Side-chain replacements in a minibinder against a bacterial thioredoxin-dependent peroxiredoxin

Target sequence: MLKEGERAPDFKLKSQDGSVVQLSNLLTSGFVVLYFYPKDDTPGCKKQACSFRDLSQEFRAEGAEIIGISVDDVASHKQFHEKYGLNFTLLADPDKKVTEMYGVKSTLGMAKRVTFVIDQGGIIKKIYPDVDVAVHAQEVLSFIKSLKKK

Starting binder sequence: QKKKKKSKKEKKLEKELKKARFEYYKAVDIYQILAKALKKEGKKKSKKKKKIIKAIAKVKRKMRKYARQILRLQRRLKKLQ

Co-folded model of the target and the binder:
Amino acid sequence: MLKEGERAPDFKLKSQDGSVVQLSNLLTSGFVVLYFYPKDDTPGCKKQACSFRDLSQEFRAEGAEIIGISVDDVASHKQFHEKYGLNFTLLADPDKKVTEMYGVKSTLGMAKRVTFVIDQGGIIKKIYPDVDVAVHAQEVLSFIKSLKKK
Amino acid sequence: QKKKKKSKKEKKLEKELKKARFEYYKAVDIYQILAKALKKEGKKKSKKKKKIIKAIAKVKRKMRKYARQILRLQRRLKKLQ
């Protein structure tokens, strides 16, 4: 199990648009909020994604990029992204390798709902293992703001 | 705008509500995944279909349990606010 203070494992995955995205490249620009979720277009996953969408400009103002990962494929992510007007990147992990590498694969073979806040140096600053989708996006934003005041 | 200081009891109830919502939405997402899987099995009986039906019943019980818990916690929090 990854721990706060450890280096986040690097990876490359395809986005909802088919482009290749690498975590280490994203981190050159600031914080990454890497959130794993079980499946596209389920009620909890929809609520979580829409909450991040609604706060995306606030995250960008703090120098943080929101990245969602699930084991769904690129086509599923594209449909989910378009259906709800999502404005941040969804990464496809159909081989489940990144999900396993982060230690968040469930017994059902899907990603657990776990969020990692990763700083520009690639260090995990916070892990949220028991996400309440009703308040999660705001709690993550508040945490990032608290780090920048230090 | 001024924020009212939260009591120790209010903070505890908020933590319990957060966990109950986590479990509720986890169960709701699993239910929808299982419901889609059941639909793909068609109308004929099979061992796989029976396992899916049994899993749906289990997750529905969890959904009801946590839905009731969320409502109780919300009412208690409202009385403190």

All structures and binding effects described here were model predictions, and experiments might show something different.

1. The first design changed the binder's glutamine 32 to leucine. The starting sequence, which served as parent, had no reliable placement on the target, so Gln32 had no assignable partners. The design ranked lower and was set aside. It too lacked a reliable placement, leaving no contacts to explain the difference.

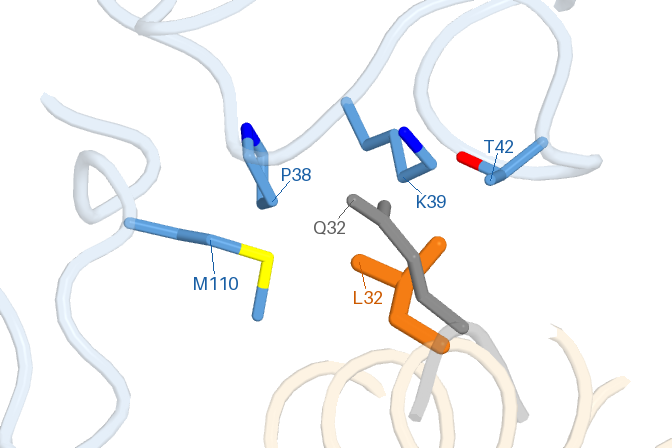
Glutamine 32 to leucine near target Pro38, Lys39, Thr42 and Met110, with the old binder overlaid on the new pose, the old side chain gray, the new one orange and target residues blue. Each close-up shows one of several predicted models, with close polar atoms joined by dashes; the description keeps to bonds found in a majority of the models.

2. With the parent's position on the target still undefined, lysine 12 was changed to arginine. This replacement was predicted to strengthen binding, and the design became the parent. The binder now took up a defined position, but Arg12 made no lasting contact with the target, so the contacts did not explain the gain.

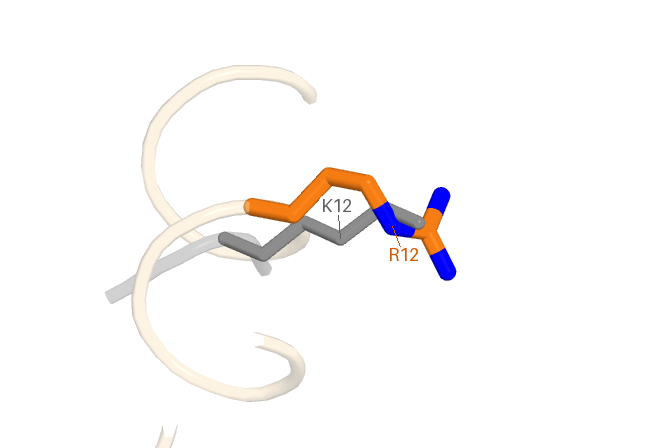
Lysine 12 to arginine, with no target residue near enough to be drawn.

3. Lysine 36, which had no consistent partner on the target, was changed to arginine. The design ranked higher and was carried forward. Arg36 hydrogen-bonded to the backbone of target Asp40 and Asp41. Its guanidinium group, with longer reach and several hydrogen-bond donors, probably suited this loop better than the amine of lysine.

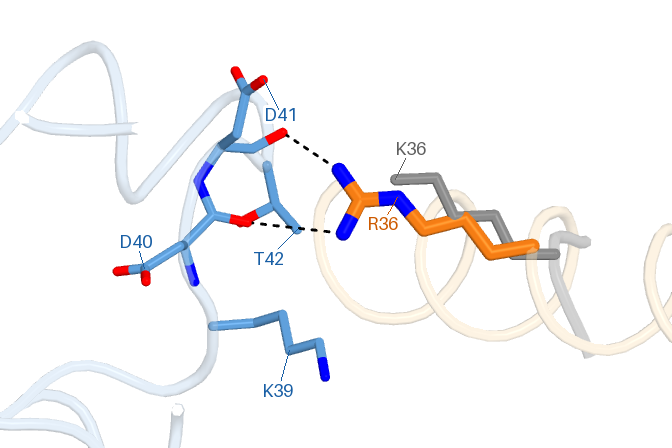
Lysine 36 to arginine beside target Lys39, Asp40, Asp41 and Thr42.

4. Two replacements were made together, phenylalanine 22 to tyrosine and isoleucine 33 to threonine. Phe22 had rested against target Asp130 and Val131, and Ile33 against target Lys39 and Met110. The pair was predicted to weaken binding and was dropped. The binder shifted, bringing Tyr22 to target Pro43 and leaving Thr33 without a regular partner. Either the added hydroxyl at 22 or the loss of nonpolar surface at 33 could have been responsible.

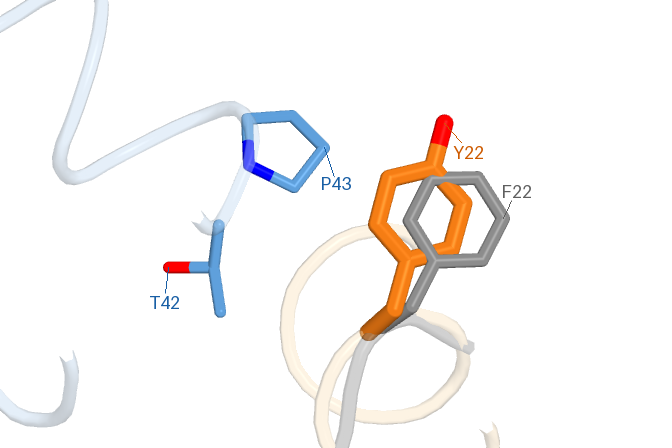
Phenylalanine 22 to tyrosine near target Thr42 and Pro43, with the old binder overlaid on the new pose.

5. This design combined tyrosine 25 to methionine with aspartate 29 to serine. Tyr25 had lain against target Gly44, Lys47 and Val133. Asp29 had packed against and hydrogen-bonded to target Thr42 and Gly44, the latter through its backbone, and formed a salt bridge with target Arg113. The design ranked far below the parent, which was retained. No dependable pose remained. Removing an aromatic ring and a charged anchor together probably undermined the center of the interface, although their shares could not be separated.

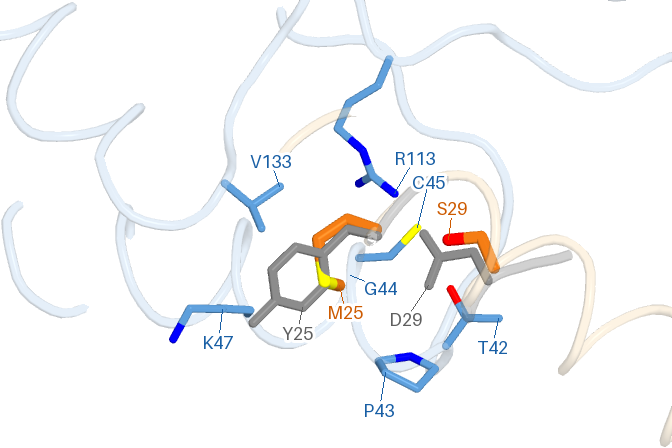
Tyrosine 25 to methionine and aspartate 29 to serine near target Thr42, Gly44, Lys47, Arg113 and Val133, with the variant overlaid on the earlier pose.

6. Valine 28, which sat against target Pro43, was changed to leucine. Binding was predicted to weaken greatly, and the replacement was discarded. The binder could no longer be placed with confidence, which suggested that there was no room beside the proline for a longer side chain.

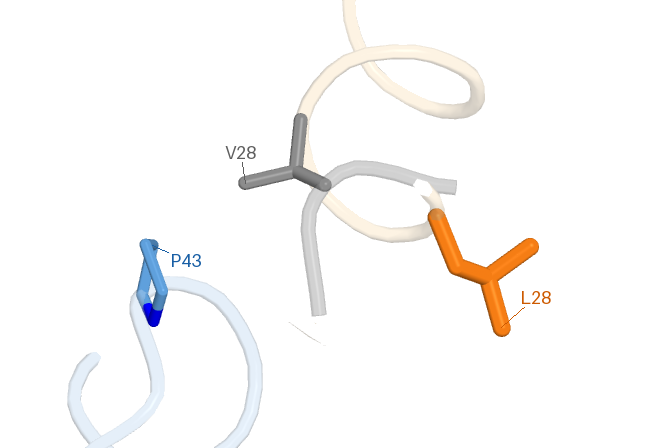
Valine 28 to leucine beside target Pro43.

7. Aspartate 29 was changed to glutamate, altering the residue that engaged target Thr42, Gly44 and Arg113. This design ranked much lower and was not kept. It had no reliable pose. Since the charge was preserved, the likely problem was geometric: one extra methylene could carry the carboxylate past its partners or crowd the loop.

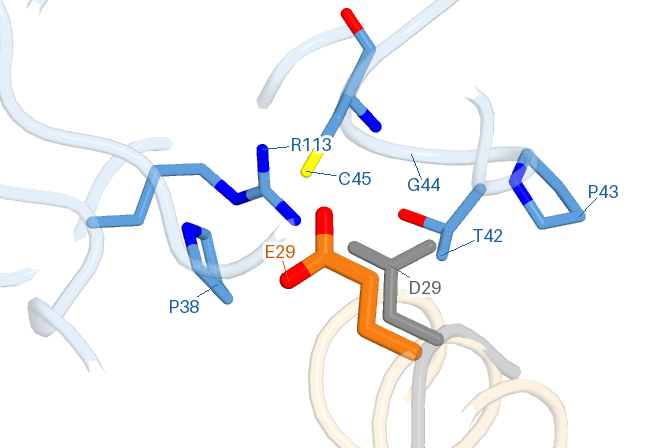
Aspartate 29 to glutamate near target Thr42, Gly44 and Arg113, with the variant overlaid on the earlier pose.

8. Valine 28, the neighbor of target Pro43, was next changed to alanine. The replacement was predicted to strengthen binding and entered the parent. Ala28 still touched Pro43, and binder Tyr25 now reached it too, although binder Ile30 lost contact with target Leu108. The small methyl group may have let the helix settle more snugly against the proline.

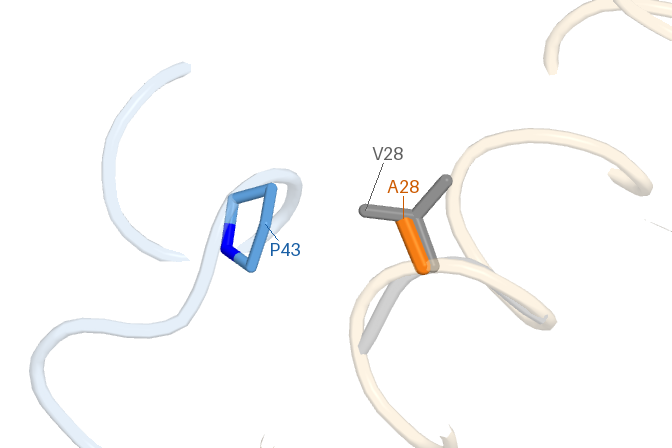
Valine 28 to alanine beside target Pro43.

9. Phenylalanine 22 to tyrosine was paired with alanine 28 to methionine. In the parent, Phe22 met target Asp130 and Val131, and Ala28 met target Pro43. The design ranked lower, so the parent stood. The binder adopted another pose, with Tyr22 against target Thr42 and Pro43 and Met28 making no sustained contact. Crowding at 28 was plausible, but Tyr22 had also accompanied a shift in design 4, so neither could be singled out.

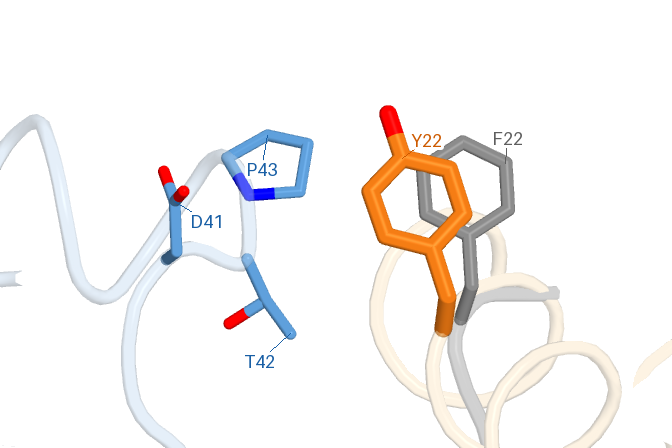
Phenylalanine 22 to tyrosine near target Asp41, Thr42 and Pro43, with the old binder overlaid on the new pose.

10. Alanine 28, in contact with target Pro43, was changed to tryptophan. A large weakening of binding was predicted, and alanine stayed. The model found no convincing placement for the binder. As with leucine, the simplest interpretation was that bulk at this position obstructed the approach to Pro43.

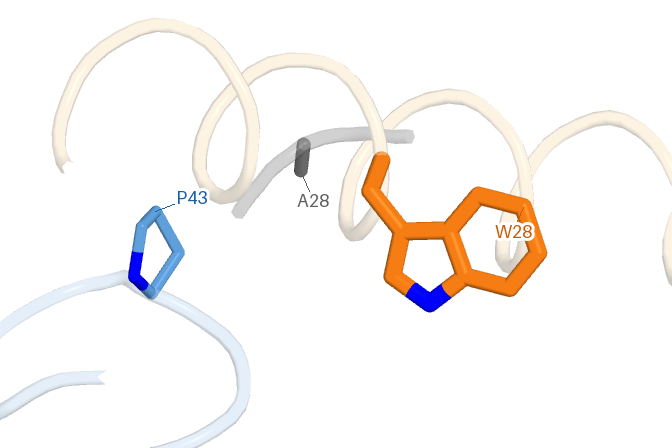
Alanine 28 to tryptophan beside target Pro43.

11. Arginine 21 was changed to methionine. The arginine had packed against target Asp132 and Ala134 and formed a salt bridge with Asp132. The design ranked below the parent and was abandoned. The binder lay differently, with Met21 against target Lys39 and Met110. Methionine is long and flexible but uncharged, so the lost ion pair had probably helped to hold the helix in register.

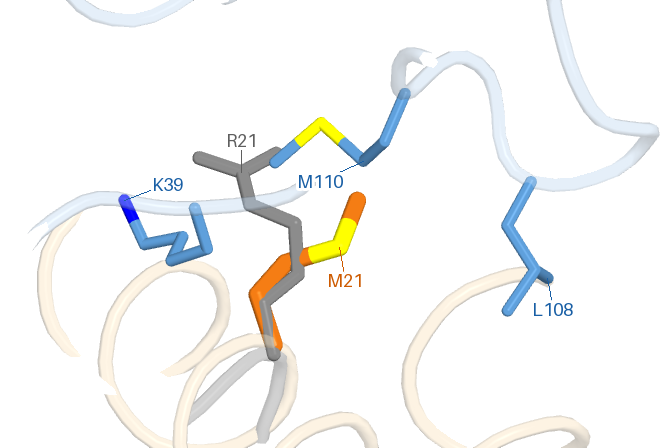
Arginine 21 to methionine near target Lys39, Leu108 and Met110, with the old binder overlaid on the new pose.

12. The next design joined lysine 26 to tryptophan with glutamine 32 to valine. Lys26 had no persistent contact, while Gln32 lay against target Thr42 and Pro43 and hydrogen-bonded to the backbone of target Asp41. Together they were predicted to strengthen binding greatly, and both were kept. Trp26 spread over target Pro38, Ser106, Met110 and Lys112. Val32 gave up the hydrogen bond but still touched Thr42 and Pro43, and binder Ile30 gained contact with target Leu108 and Met110. More extensive nonpolar packing was a likely cause, though neither replacement could claim the gain alone.

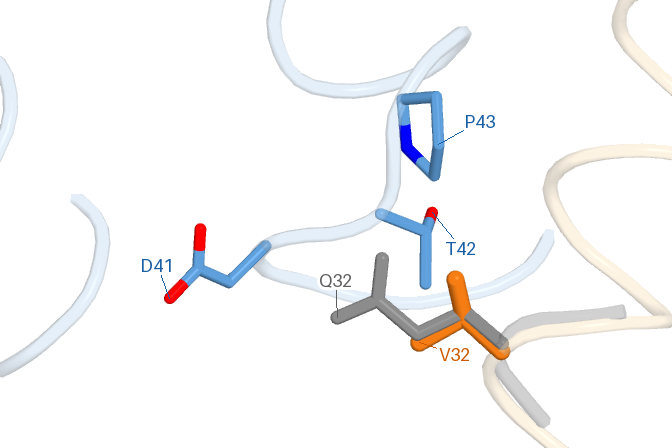
Glutamine 32 to valine beside target Asp41, Thr42 and Pro43.

13. Phenylalanine 22, still against target Asp130 and Val131, was changed to tryptophan. The design ranked lower and was passed over. Trp22 touched the same residues, while binder Trp26 lost contact with target Lys112. The larger ring found no new partner and may have nudged Trp26, one helical turn away.

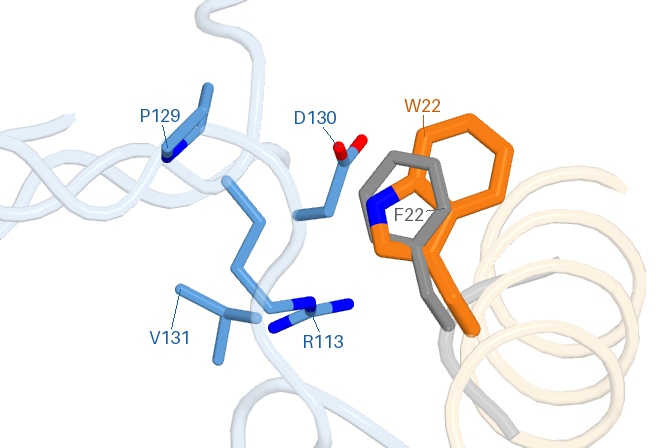
Phenylalanine 22 to tryptophan near target Arg113, Pro129, Asp130 and Val131.

14. Lysine 18 to tyrosine was combined with phenylalanine 22 to serine. Lys18 had touched target Asp132 and formed a salt bridge with target Glu139, and Phe22 had covered target Asp130 and Val131. Predicted binding strengthened, making this design the parent. Tyr18 lay along target Asp130, Val131, Asp132, Val135 and Glu139, hydrogen-bonding to Glu139 and the Asp130 backbone. Ser22 hydrogen-bonded to Asp130 and the Val131 backbone, and binder Asp29 gained contact with target Pro38. The replacements may have cooperated, with serine making room for the new ring while supplying polar contacts to an acidic loop.

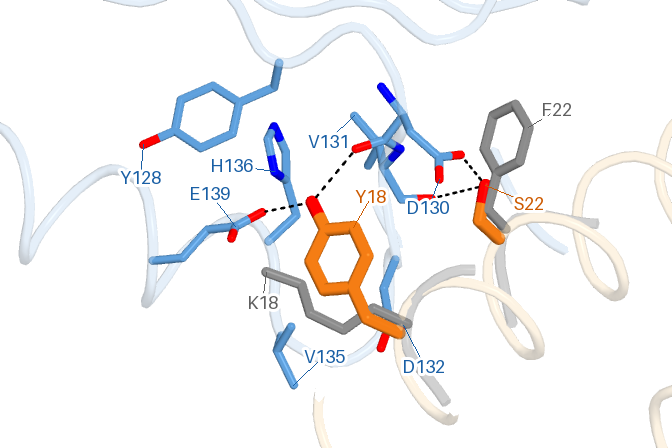
Lysine 18 to tyrosine and phenylalanine 22 to serine near target Asp130, Val131, Asp132, Val135 and Glu139.

15. Tryptophan 26, now resting on target Pro38, Ser106 and Lys112, was changed to histidine. The ranking was essentially unchanged, and the parent was retained. His26 made no stable contact, binder Asp29 lost target Pro38, and binder Ile30 lost target Leu108. These losses did not account for the even result, which suggested that the tryptophan's packing was dispensable in this parent.

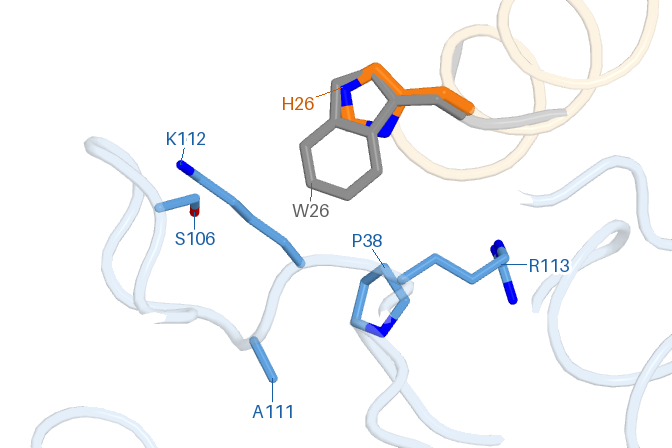
Tryptophan 26 to histidine near target Pro38, Ser106 and Lys112.

16. This design changed tyrosine 18 to lysine and tryptophan 26 to glutamate. Tyr18 had spanned the target surface from Asp130 to Glu139, and Trp26 had met target Pro38, Ser106 and Lys112. The combination was predicted to weaken binding and was not adopted. Lys18 touched target Asp132 and restored the salt bridge to Glu139, Glu26 found no steady partner, and binder Asp29 left target Pro38. Given the tolerance of histidine at 26, losing Tyr18 was the likelier cause, but an effect of glutamate could not be excluded.

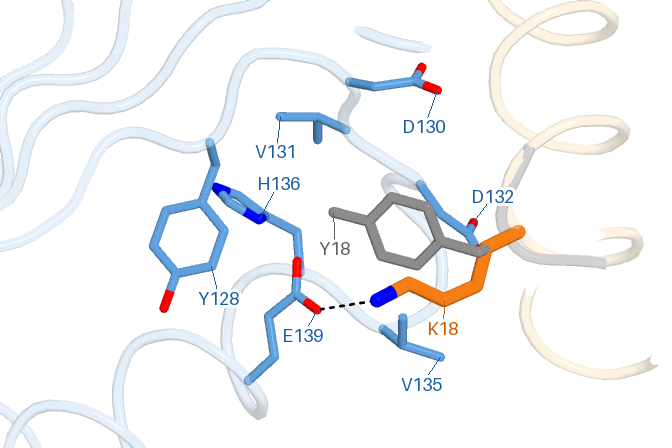
Tyrosine 18 to lysine near target Asp130, Asp132, Val135 and Glu139.

17. Tyrosine 18 was changed to arginine, removing the ring that packed along the target's Asp130 loop and hydrogen-bonded to Glu139. The design ranked lower, and tyrosine remained. Arg18 kept the Asp130 backbone hydrogen bond and the Asp132 contact and formed a salt bridge with Glu139, but no longer covered target Val131 or Val135. Binder Ser22, Trp26 and Asp29 also lost contact with target Val131, Lys112 and Pro38, respectively. Even on this acidic surface, a well-fitted ring apparently offered more than a complementary charge.

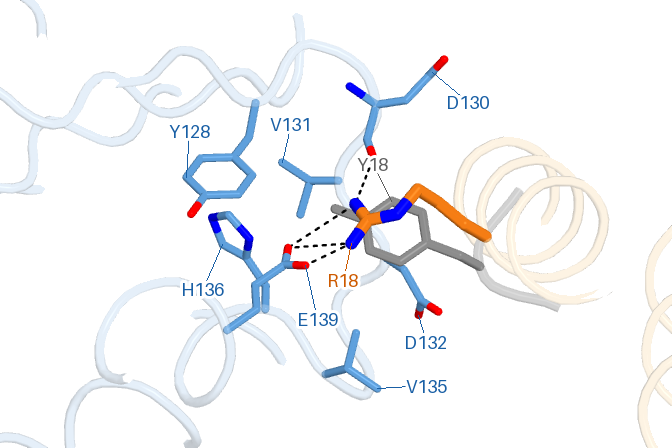
Tyrosine 18 to arginine near target Asp130, Val131, Asp132, Val135 and Glu139.

18. Aspartate 29 to serine was tested alone. Asp29 had touched target Pro38, hydrogen-bonded to target Thr42 and the Gly44 backbone, and paired with target Arg113. The replacement was predicted to weaken binding and was not kept. Ser29 hydrogen-bonded to Thr42 and Arg113, but the salt bridge, the Gly44 bond and the packing were gone. Taken with the glutamate result, this implied that the site favored both the charge and the length of aspartate.

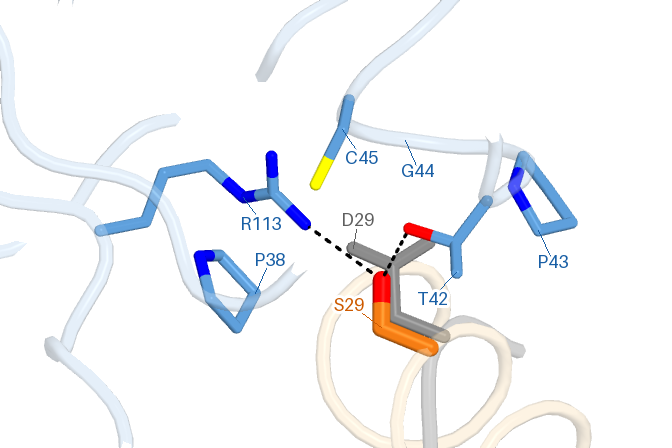
Aspartate 29 to serine near target Pro38, Thr42, Gly44 and Arg113.

The best design overall was design 14, which ranked far above the start and had a confidently predicted interface. It carried Arg12, Tyr18, Ser22, Trp26, Ala28, Val32 and Arg36.

Final binder sequence: QKKKKKSKKEKRLEKELYKARSEYYWAADIYVILARALKKEGKKKSKKKKKIIKAIAKVKRKMRKYARQILRLQRRLKKLQ

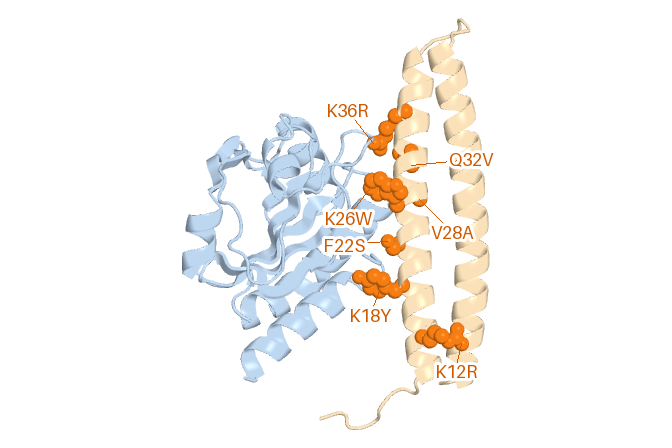
The whole final complex, with the target pale blue, the binder pale orange and side chains that differ from the start shown as orange spheres.

The predictions favored a binder whose first helix bridged two parts of the target, the segment from Pro38 to Lys47 and that from Asp130 to Glu139. At the first, they favored aspartate at binder position 29 to engage target Thr42, Gly44 and Arg113, a small residue at 28 against Pro43, and arginine at 36 to reach the Asp41 backbone. Binder Tyr25, Val32 and Ile33 supplied the surrounding packing, although their individual contributions were not isolated. At the acidic second segment, the predictions favored tyrosine at 18, accompanied by a small hydrogen-bonding serine at 22, and arginine at 21 to pair with target Asp132. Position 26 accepted either tryptophan or histidine.

The choices the predictions disfavored were bulky side chains at 28, a longer or uncharged residue at 29, loss of the positive charge at 21, a ring larger than phenylalanine at 22, and a flexible basic side chain in place of the tyrosine at 18.